Mutations in a nanobody modelled against a Bifidobacterium DUF3168 domain-containing protein

The surface covered by the binder lay across β-strands and an adjoining helical region of the target, a DUF3168 domain-containing protein from Bifidobacterium. It mixed aliphatic and aromatic side chains with polar, acidic and basic ones. The binder was a 122-residue nanobody, with three variable loops (CDR1, CDR2 and CDR3) on a conserved framework. All structures and binding effects described here were predicted by computation, and none was measured.

Target sequence: MPSTIDPVSLIVSWLTEHPVDRMSVSTTVPADRDPPFTTVRRTGGQLGLLHDTPLLTVRVWHVSEAEAMEAGRRTLDVLRRMSVEHPAVHSLDVLSLYTDRDPDTGRWYAELNLQVGLAPTLPELY

Starting nanobody sequence: QVQLQESGGGLVQPGGSLRLSCSASGSDINLYLMGWYRQALGKQRELVANINRSGYSFYIDSVKGRFTISRDNAKNMVYLQMNSLKPEDTAVYFCNAFEKGRGGSDGIDQYWGQGTQVTVSS

The predicted pose of the binder on its target:
């Protein structure tokens, strides 16, 4: 079966290789780690079919609202380079960037909601 | 369930200014994340700017430095001040509110106004 590119893994790898403020990047909120850190999850495009434009949510967790927004803006700058530099990413559109506070933990985060256009999969020719 | 009504659109020459207003009713906007979006003819609706409940704002690059989003929670109003307008700013402008669920609910509802036309041409 042909393999498909996991957009969450793409974003996690990219942010890990181009870190913002040496933040760790994961798909779940660490249980015993204080901010700052970044989480990535897919929030839309429930299908991973031949090609799609997955919706991704990147949350940049920090100690205050102001620091979360600033780190969020820097994270966006790093992500925008992806559509220029990463061969698997055709486009990256920002749908929103806002800060909020998790009601359960009181932690601040900046939330980036992105529409990512994956490059078409082309068979490798010999 | 908030209801949004935009106003302040119109015809303006390049380099001109307009101030869009978004009047909210049925709920207090201090509960919402607010934004302005625009849709040019034949194009997808795109984010222009958004502002969180604390007044922190974000702008797309093409409007940064020219547009200013603000909110007046006491008057239940959101504004978009648009300066140095260009023909490429021509679009229908929509006010948007995001509602987050209370007490940890993950529902996010969006509410849209009907839009106001901005036309920048000589």
């Amino acid at each position: 079966m042909p393999s498909t590119i996991d957009p969450v893994s793409l974003i996690v790898s990219w942010l890990t290789e181009h870190p913002v403020d040496r933040m760790s990047v994961s798909t779940t909120v660490p249980a015993d780690r204080d901010p700052p850190f970044t989480t990535v999850r897919r929030t839309g495009g429930q299908l991973g079919l031949l090609h799609d434009t997955p919706l991704l949510t990147v949350r940049v967790w920090h100690v205050s609202e102001a620091e979360a927004m600033e780190a969020g803006r820097r994270t966006l700058d790093v992500l925008r380079r992806m559509s220029v530099e990463h061969p698997a990413v055709h486009s990256l559109d920002v749908l929103s960037l806002y800060t909020d506070r998790d009601p359960d933990t009181g932690r601040w985060y900046a939330e980036l909601n992105l529409q990512v256009g994956l490059a078409p999969t082309l068979p490798e020719l010999y | 369930q908030v209801q949004l009504q935009e106003s302040g659109g119109g015809l303006v020459q390049p380099g001109g200014s307009l101030r869009l207003s978004c009047s909210a009713s049925g709920s207090d906007i201090n509960l919402y994340l607010m934004g302005w979006y625009r849709q040019a003819l034949g194009k997808q609706r795109e984010l222009v700017a958004n502002i969180n409940r604390s007044g922190y704002s974000f702008y797309i690059d093409s409007v940064k430095g020219r547009f200013t989003i603000s909110r007046d929670n006491a008057k239940n109003m959101v504004y978009l001040q648009m300066n140095s307008l260009k023909p490429e700013d021509t679009a229908v402008y929509f006010c948007n509110a995001f509602e987050k669920g209370r007490g940890g609910s993950d529902g996010i509802d969006q509410y849209w106004g009907q839009g106001t036309q901005v036309t920048v041409s000589s």

Residues were numbered sequentially along each chain, without an antibody numbering scheme. Each design was made from the working design, meaning the best one so far, and compared with it. The starting nanobody, which had no reliably modelled position on the target, was the first working design.

The first design carried Leu33Trp in CDR1, replacing an aliphatic side chain with a large aromatic one. With the starting complex so uncertain, no contacts could be assigned to the leucine. The design ranked lower and was set aside. Its placement on the target was also uncertain, so the model offered no structural explanation.

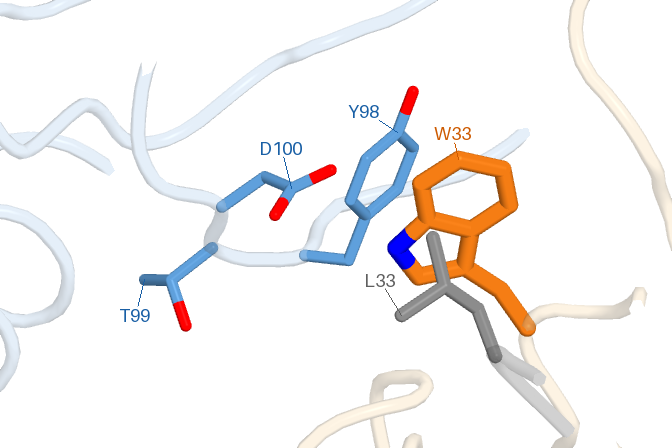
Leu33Trp is shown near target residues Tyr98, Thr99 and Asp100, with the old side chain in gray, the new one in orange and the target's residues in blue. Throughout, dashed lines are the polar contacts of just the one model drawn; only those that persist from model to model count as bonds in the text.

Asp106Tyr exchanged a CDR3 carboxylate, which had no established partner, for an uncharged aromatic ring. This was a poorer predicted binder than the starting nanobody and was not kept. No dependable arrangement of the two proteins emerged, leaving the surroundings of the tyrosine unknown.

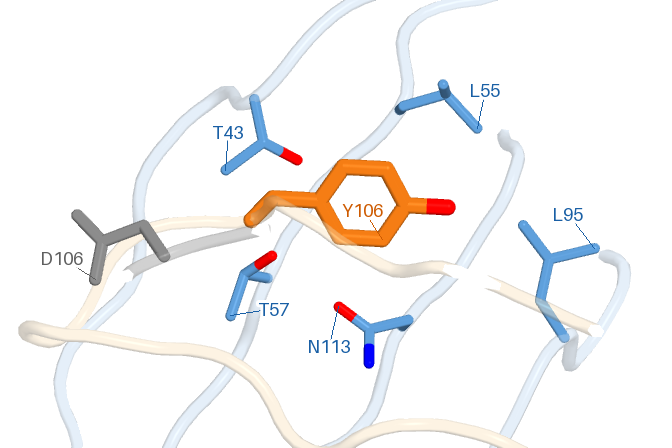
Asp106Tyr is shown with target residues Thr43, Leu55, Thr57, Leu95 and Asn113, with the old binder laid onto the new pose.

Gly101Pro, also in CDR3, put the most conformationally restricted residue in place of the most flexible. The glycine had no assignable contacts. The modelled interaction got weaker, and the mutation was dropped. Proline limits the shapes a loop can adopt, but the complex remained too poorly defined to show whether that was the cause.

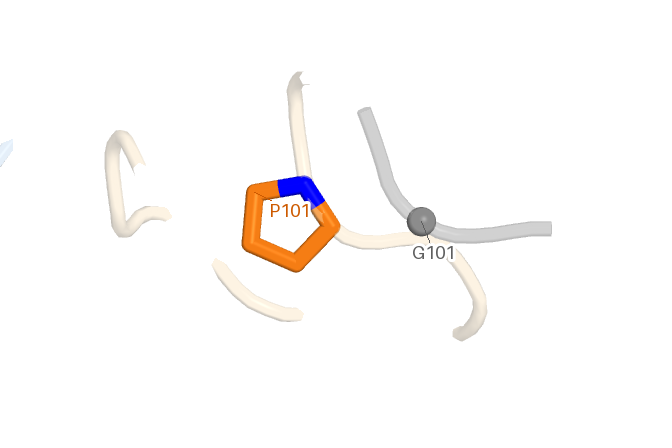
Gly101Pro is shown with the old binder laid onto the new pose and no target residue close enough to be drawn.

Asn50Leu replaced a polar amide in CDR2, again without known partners, with a hydrophobic side chain of similar size. The design ranked lower, so the starting nanobody remained the working design. Leucine cannot form side-chain hydrogen bonds, although without a trustworthy complex the result could not be traced to any particular bond.

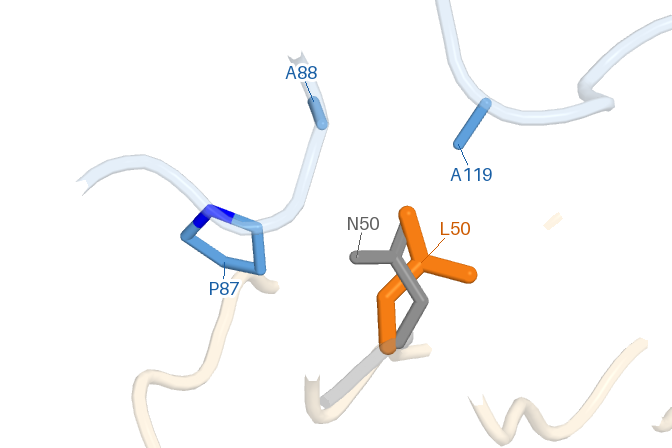
Asn50Leu is shown with target residues Pro87, Ala88 and Ala119, with the old binder laid onto the new pose.

Tyr56Thr/Lys100Arg combined a smaller hydroxyl-bearing residue in CDR2 with a different basic residue in CDR3. Neither original side chain had a defined place on the target. The result was a better predicted binder and became the working design. The nanobody now adopted a credible pose, in which its Thr56 hydrogen-bonded to Glu65 in the target's helical region. Its Arg100 hydrogen-bonded to target Tyr98 and formed a salt bridge with target Glu111, despite lying near the like charge of target Arg59. Polar contacts from two loops may have helped settle the orientation, but the contributions of the two mutations could not be separated.

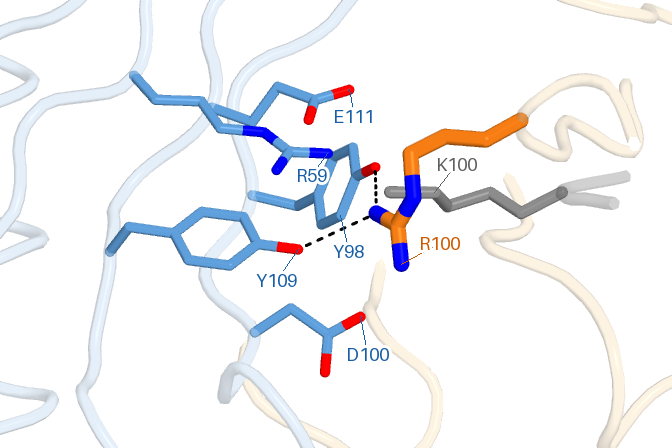
Lys100Arg is shown with target residues Arg59, Tyr98, Asp100, Tyr109 and Glu111, with the old binder laid onto the new pose.

The next design carried Phe58Ile/Asp106Glu. In CDR2, Phe58 had rested against target Arg73 and Leu97, while in CDR3, Asp106 had lain against target Arg41 and formed a salt bridge with it. The modelled interaction got much weaker, and both mutations were discarded. The complex no longer had a reliable pose. A branched isoleucine might have filled the space between helix and strand less well than a flat ring, or the longer glutamate might have fitted poorly, and this design could not distinguish the two.

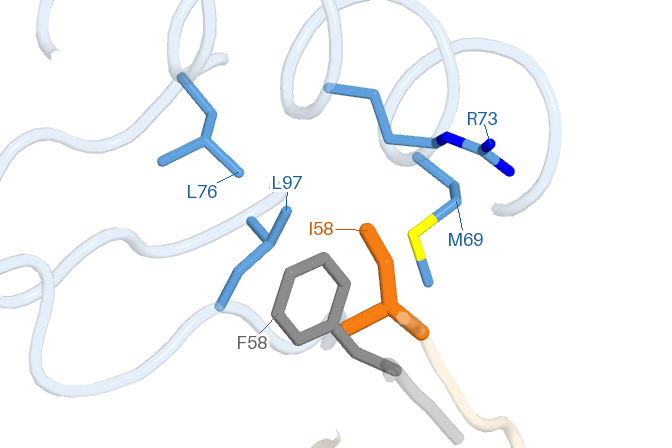
Phe58Ile is shown with target residues Met69, Arg73, Leu76 and Leu97.

Asp106Tyr was then made in the working design that contained Thr56 and Arg100, removing the aspartate that paired with target Arg41. The design ranked higher, and the tyrosine was carried forward. Its ring lay against target Arg41, Thr43 and Arg59. Aromatic rings can stack on arginine side chains, and this broader contact plausibly outweighed an exposed salt bridge. The same mutation had been unfavorable in the starting nanobody, which suggested that its value depended on the rest of the binder holding it against a suitable surface.

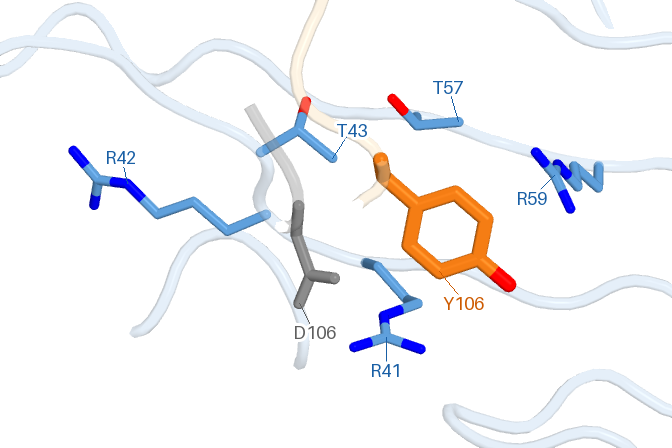
Asp106Tyr is shown with target residues Arg41, Arg42, Thr43, Thr57 and Arg59.

Ser57Thr added a methyl group to a CDR2 residue that had only grazed target Met69. It gave a poorer predicted binder, and serine was retained. Thr57 made a backbone hydrogen bond to target Arg73, so the contacts did not explain the decline. One possibility was that the bulkier side chain disturbed the loop between the binder's Thr56 and Phe58, both of which touched the target.

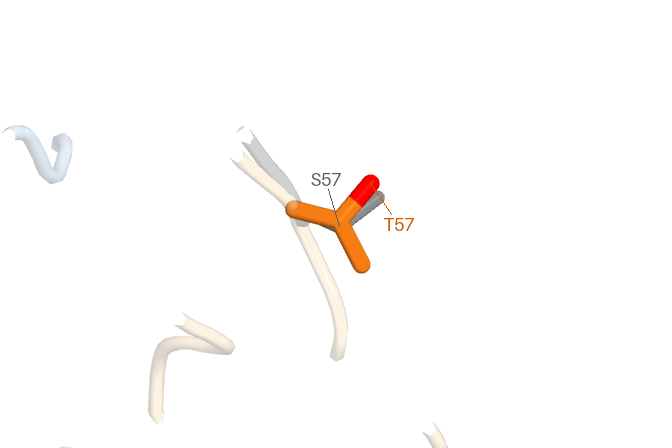
Ser57Thr is shown with no target residue close enough to be drawn.

Phe98Asn replaced a ring in the binder's CDR3 with a small polar side chain. The phenylalanine had made only glancing contact with target Ser96 and Tyr98. The modelled interaction got stronger, and this became the working design. Asn98 itself had no persistent contact with the target, but the binder's Tyr106 gained packing against target Leu95, Ser96 and Asn113. The benefit was therefore probably indirect, with removal of a bulky, little-used ring allowing CDR3 to settle differently on the strands.

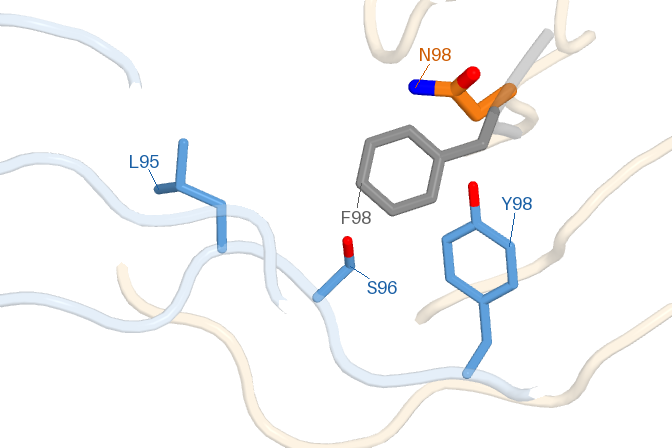
Phe98Asn is shown with target residues Leu95, Ser96 and Tyr98.

Glu99Arg reversed the charge of the neighboring CDR3 residue, which had no lasting contact with the target. The design ranked far lower and was not kept. Arg99 did not engage the target either, yet the interface shifted around it. The binder's Asn50 lost its packing on target Ser96, its Arg100 lost its packing on target Tyr98, and its Tyr106 left target Leu95 and gained contact with target Tyr98. The glutamate may have supported the shape of the loop, or the added positive charge may have been unwelcome near the target's arginines.

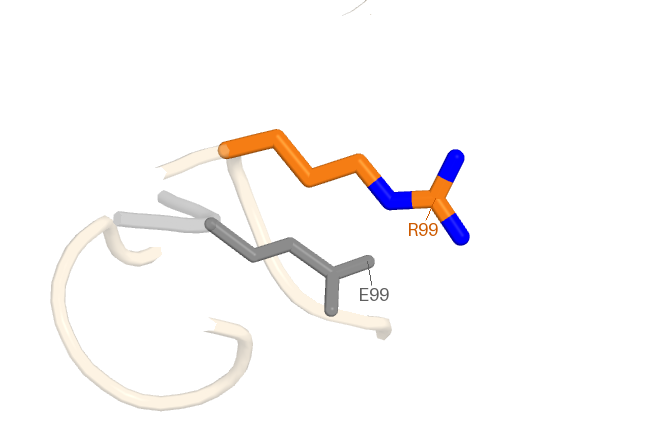
Glu99Arg is shown with no target residue close enough to be drawn.

Leu33Val/Ser57Tyr shortened a CDR1 side chain and enlarged one in CDR2. Leu33 had packed against target Tyr98, and Ser57 by this stage made a backbone hydrogen bond to target Arg73. This was a much poorer predicted binder, and the working design was unchanged. Val33 still reached target Tyr98, whereas Tyr57 lacked the hydrogen bond and merely brushed target Met69 and Arg73. Farther away, framework Leu47 lost contact with target Val94, Tyr106 of the binder lost target Leu95, and framework Asp61 moved away from the like charge of target Asp77. These changes suggested a displaced binder. Poor tolerance of bulk at position 57 would agree with the threonine result, but a contribution from the valine could not be excluded.

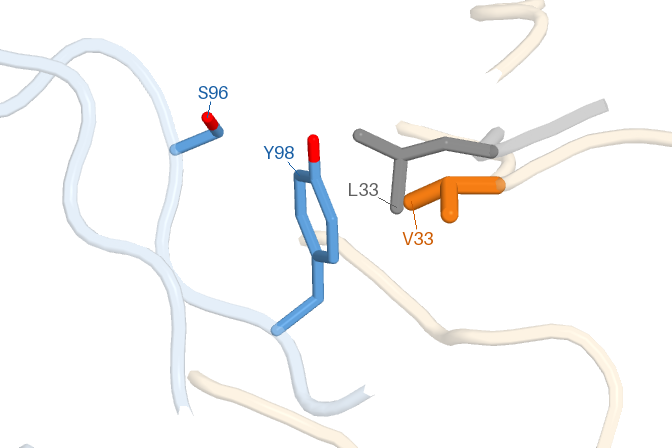
Leu33Val is shown with target residues Ser96 and Tyr98.

Gly101Pro was revisited in the current working design, where the glycine had no stable contact with the target. The design ranked about the same, and glycine was kept. Pro101 also stayed clear of the target. The loop apparently accommodated a constrained residue in this background, unlike in the starting nanobody, but gained nothing from it.

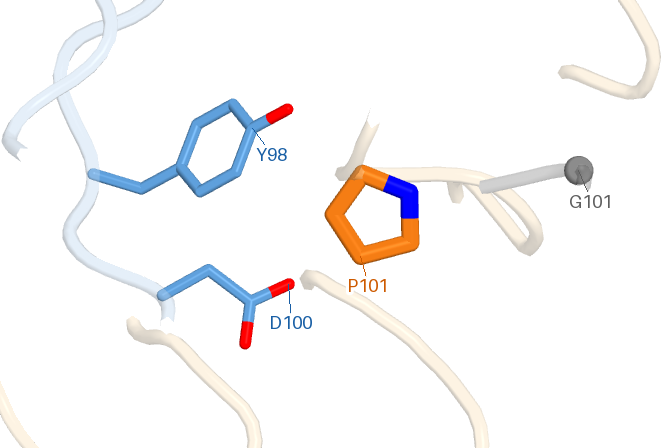
Gly101Pro is shown with target residues Tyr98 and Asp100, with the old binder laid onto the new pose.

Phe58Met substituted a flexible hydrophobic chain for the CDR2 ring that packed against target Arg73, Leu76 and Leu97. The modelled interaction got much weaker, and the mutation was rejected. As in the design containing Ile58, the nanobody could no longer be placed with confidence, and here a single mutation was responsible. Hydrophobicity alone thus seemed insufficient at this position. A rigid, flat ring was probably needed to span the target's two leucines and the side chain of its arginine.

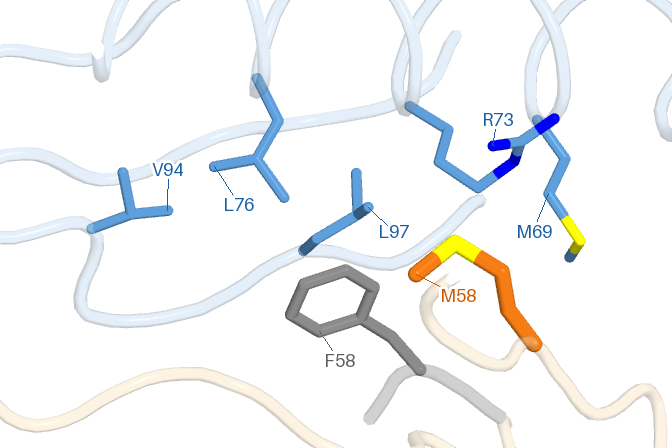
Phe58Met is shown with target residues Met69, Arg73, Leu76, Val94 and Leu97.

Arg100Lys/Gly103Arg altered two CDR3 positions. The binder's Arg100, still close to target Arg59, had packed on target Tyr98, hydrogen-bonded to target Tyr98 and Tyr109, and formed a salt bridge with target Asp100. Gly103 had only skimmed target Arg41. The pair was neither a better nor a poorer predicted binder and was not adopted. Lys100 kept the packing on target Tyr98 but lost the hydrogen bonds and the salt bridge. Arg103 lay against target Asp102 and formed salt bridges with it and with target Asp104, while both new residues sat near target Arg59. Gains at one position may have offset losses at the other, so lysine was not shown to be equivalent to arginine.

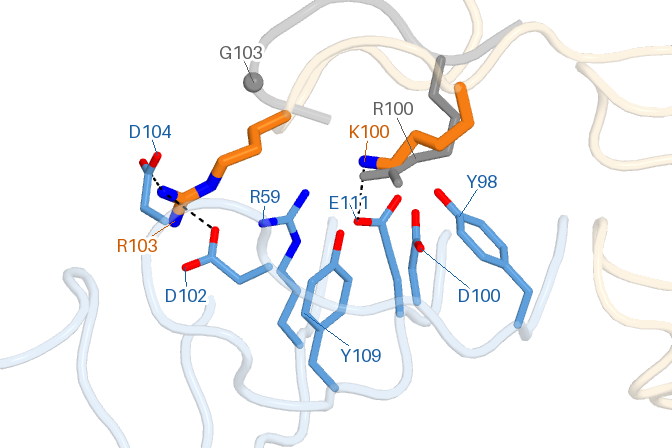
Arg100Lys/Gly103Arg is shown with target residues Arg59, Tyr98, Asp100, Asp102, Asp104, Tyr109 and Glu111.

Arg100Tyr placed an uncharged ring at the same binder position, where the arginine had engaged target Tyr98, Asp100 and Tyr109. The design ranked far lower, and arginine was retained. Tyr100 packed on target Tyr98 but reproduced none of the polar contacts, and relief from the nearby positive charge of target Arg59 evidently did not compensate. Together with the lysine design, this suggested that a long, positively charged side chain suited this partly acidic patch better than an aromatic one.

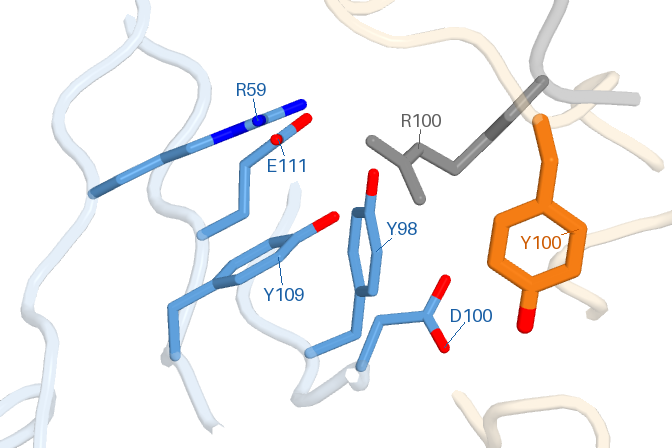
Arg100Tyr is shown with target residues Arg59, Tyr98, Asp100, Tyr109 and Glu111.

Gly104Asn added an amide side chain at a CDR3 position that had lightly touched target Arg41 and Arg59. The modelled interaction was essentially unchanged, and the working design stood. Asn104 found no steady partner, and the binder's Tyr106 lost its packing on target Ser96 and Asn113. The lack of a penalty suggested that those particular contacts were not individually essential.

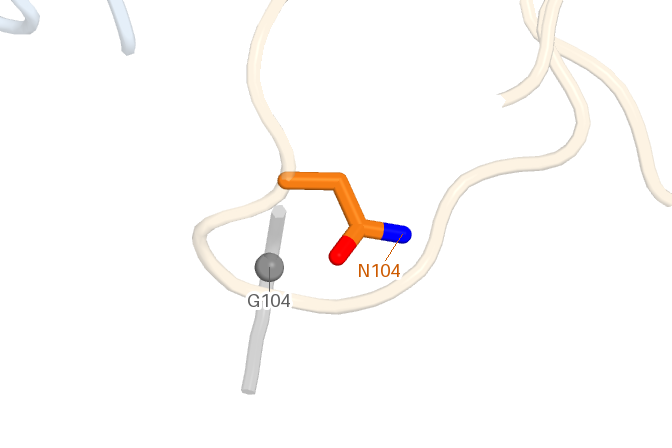
Gly104Asn is shown with no target residue close enough to be drawn.

The best design overall was Tyr56Thr/Phe98Asn/Lys100Arg/Asp106Tyr. It was a far better predicted binder than the starting nanobody, although its interface was modelled with only moderate confidence.

Final nanobody sequence: QVQLQESGGGLVQPGGSLRLSCSASGSDINLYLMGWYRQALGKQRELVANINRSGTSFYIDSVKGRFTISRDNAKNMVYLQMNSLKPEDTAVYFCNANERGRGGSYGIDQYWGQGTQVTVSS

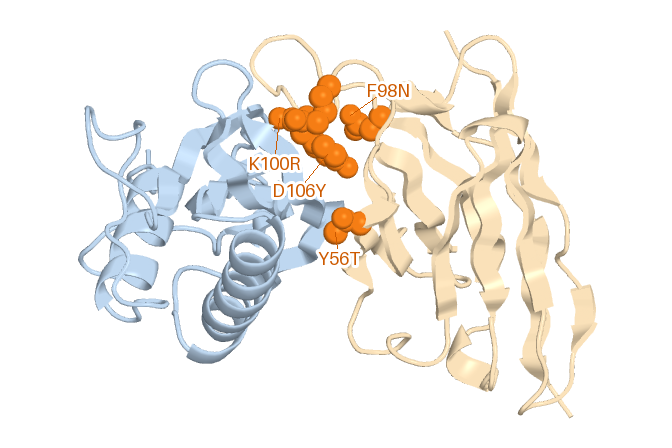
The whole final complex is shown with the target in pale blue, the binder in pale orange and the side chains that differ from the start as orange spheres.

Taken together, the predictions favored a binder that covered the target strand from Val94 to Asp100 and reached the neighboring helical surface. The clearest preferences were for phenylalanine at binder position 58, against target Arg73, Leu76 and Leu97, and for a basic residue at binder position 100, where arginine engaged target Tyr98, Asp100 and Tyr109. Once the pose was established, they also favored tyrosine at binder position 106, which ended against target Leu95, Ser96 and Asn113, along with a small polar residue at binder position 98 and serine at position 57.

Other modelled contacts were not tested individually in this pose. The binder's Leu33 packed on target Tyr98 and its Leu47 on target Val94 and Leu95. Its Tyr37, Asn50 and Asn52 hydrogen-bonded to the target backbone at Leu95, Leu97 and Thr99, respectively, and its Thr56 to target Glu65. Binder Arg53 and Asp61 formed salt bridges with target Asp100 and Arg80, while like charges remained between binder Asp61 and target Asp77 and between binder Lys64 and target Arg73.

Within the binder, the predictions gave no net reward for the changes tried at the glycines at positions 101, 103 and 104. They argued against replacing the ring at position 58 with a non-aromatic chain, adding bulk at position 57, giving up the positive charge at position 100, or reversing the charge of Glu99, even though that residue made no steady contact with the target.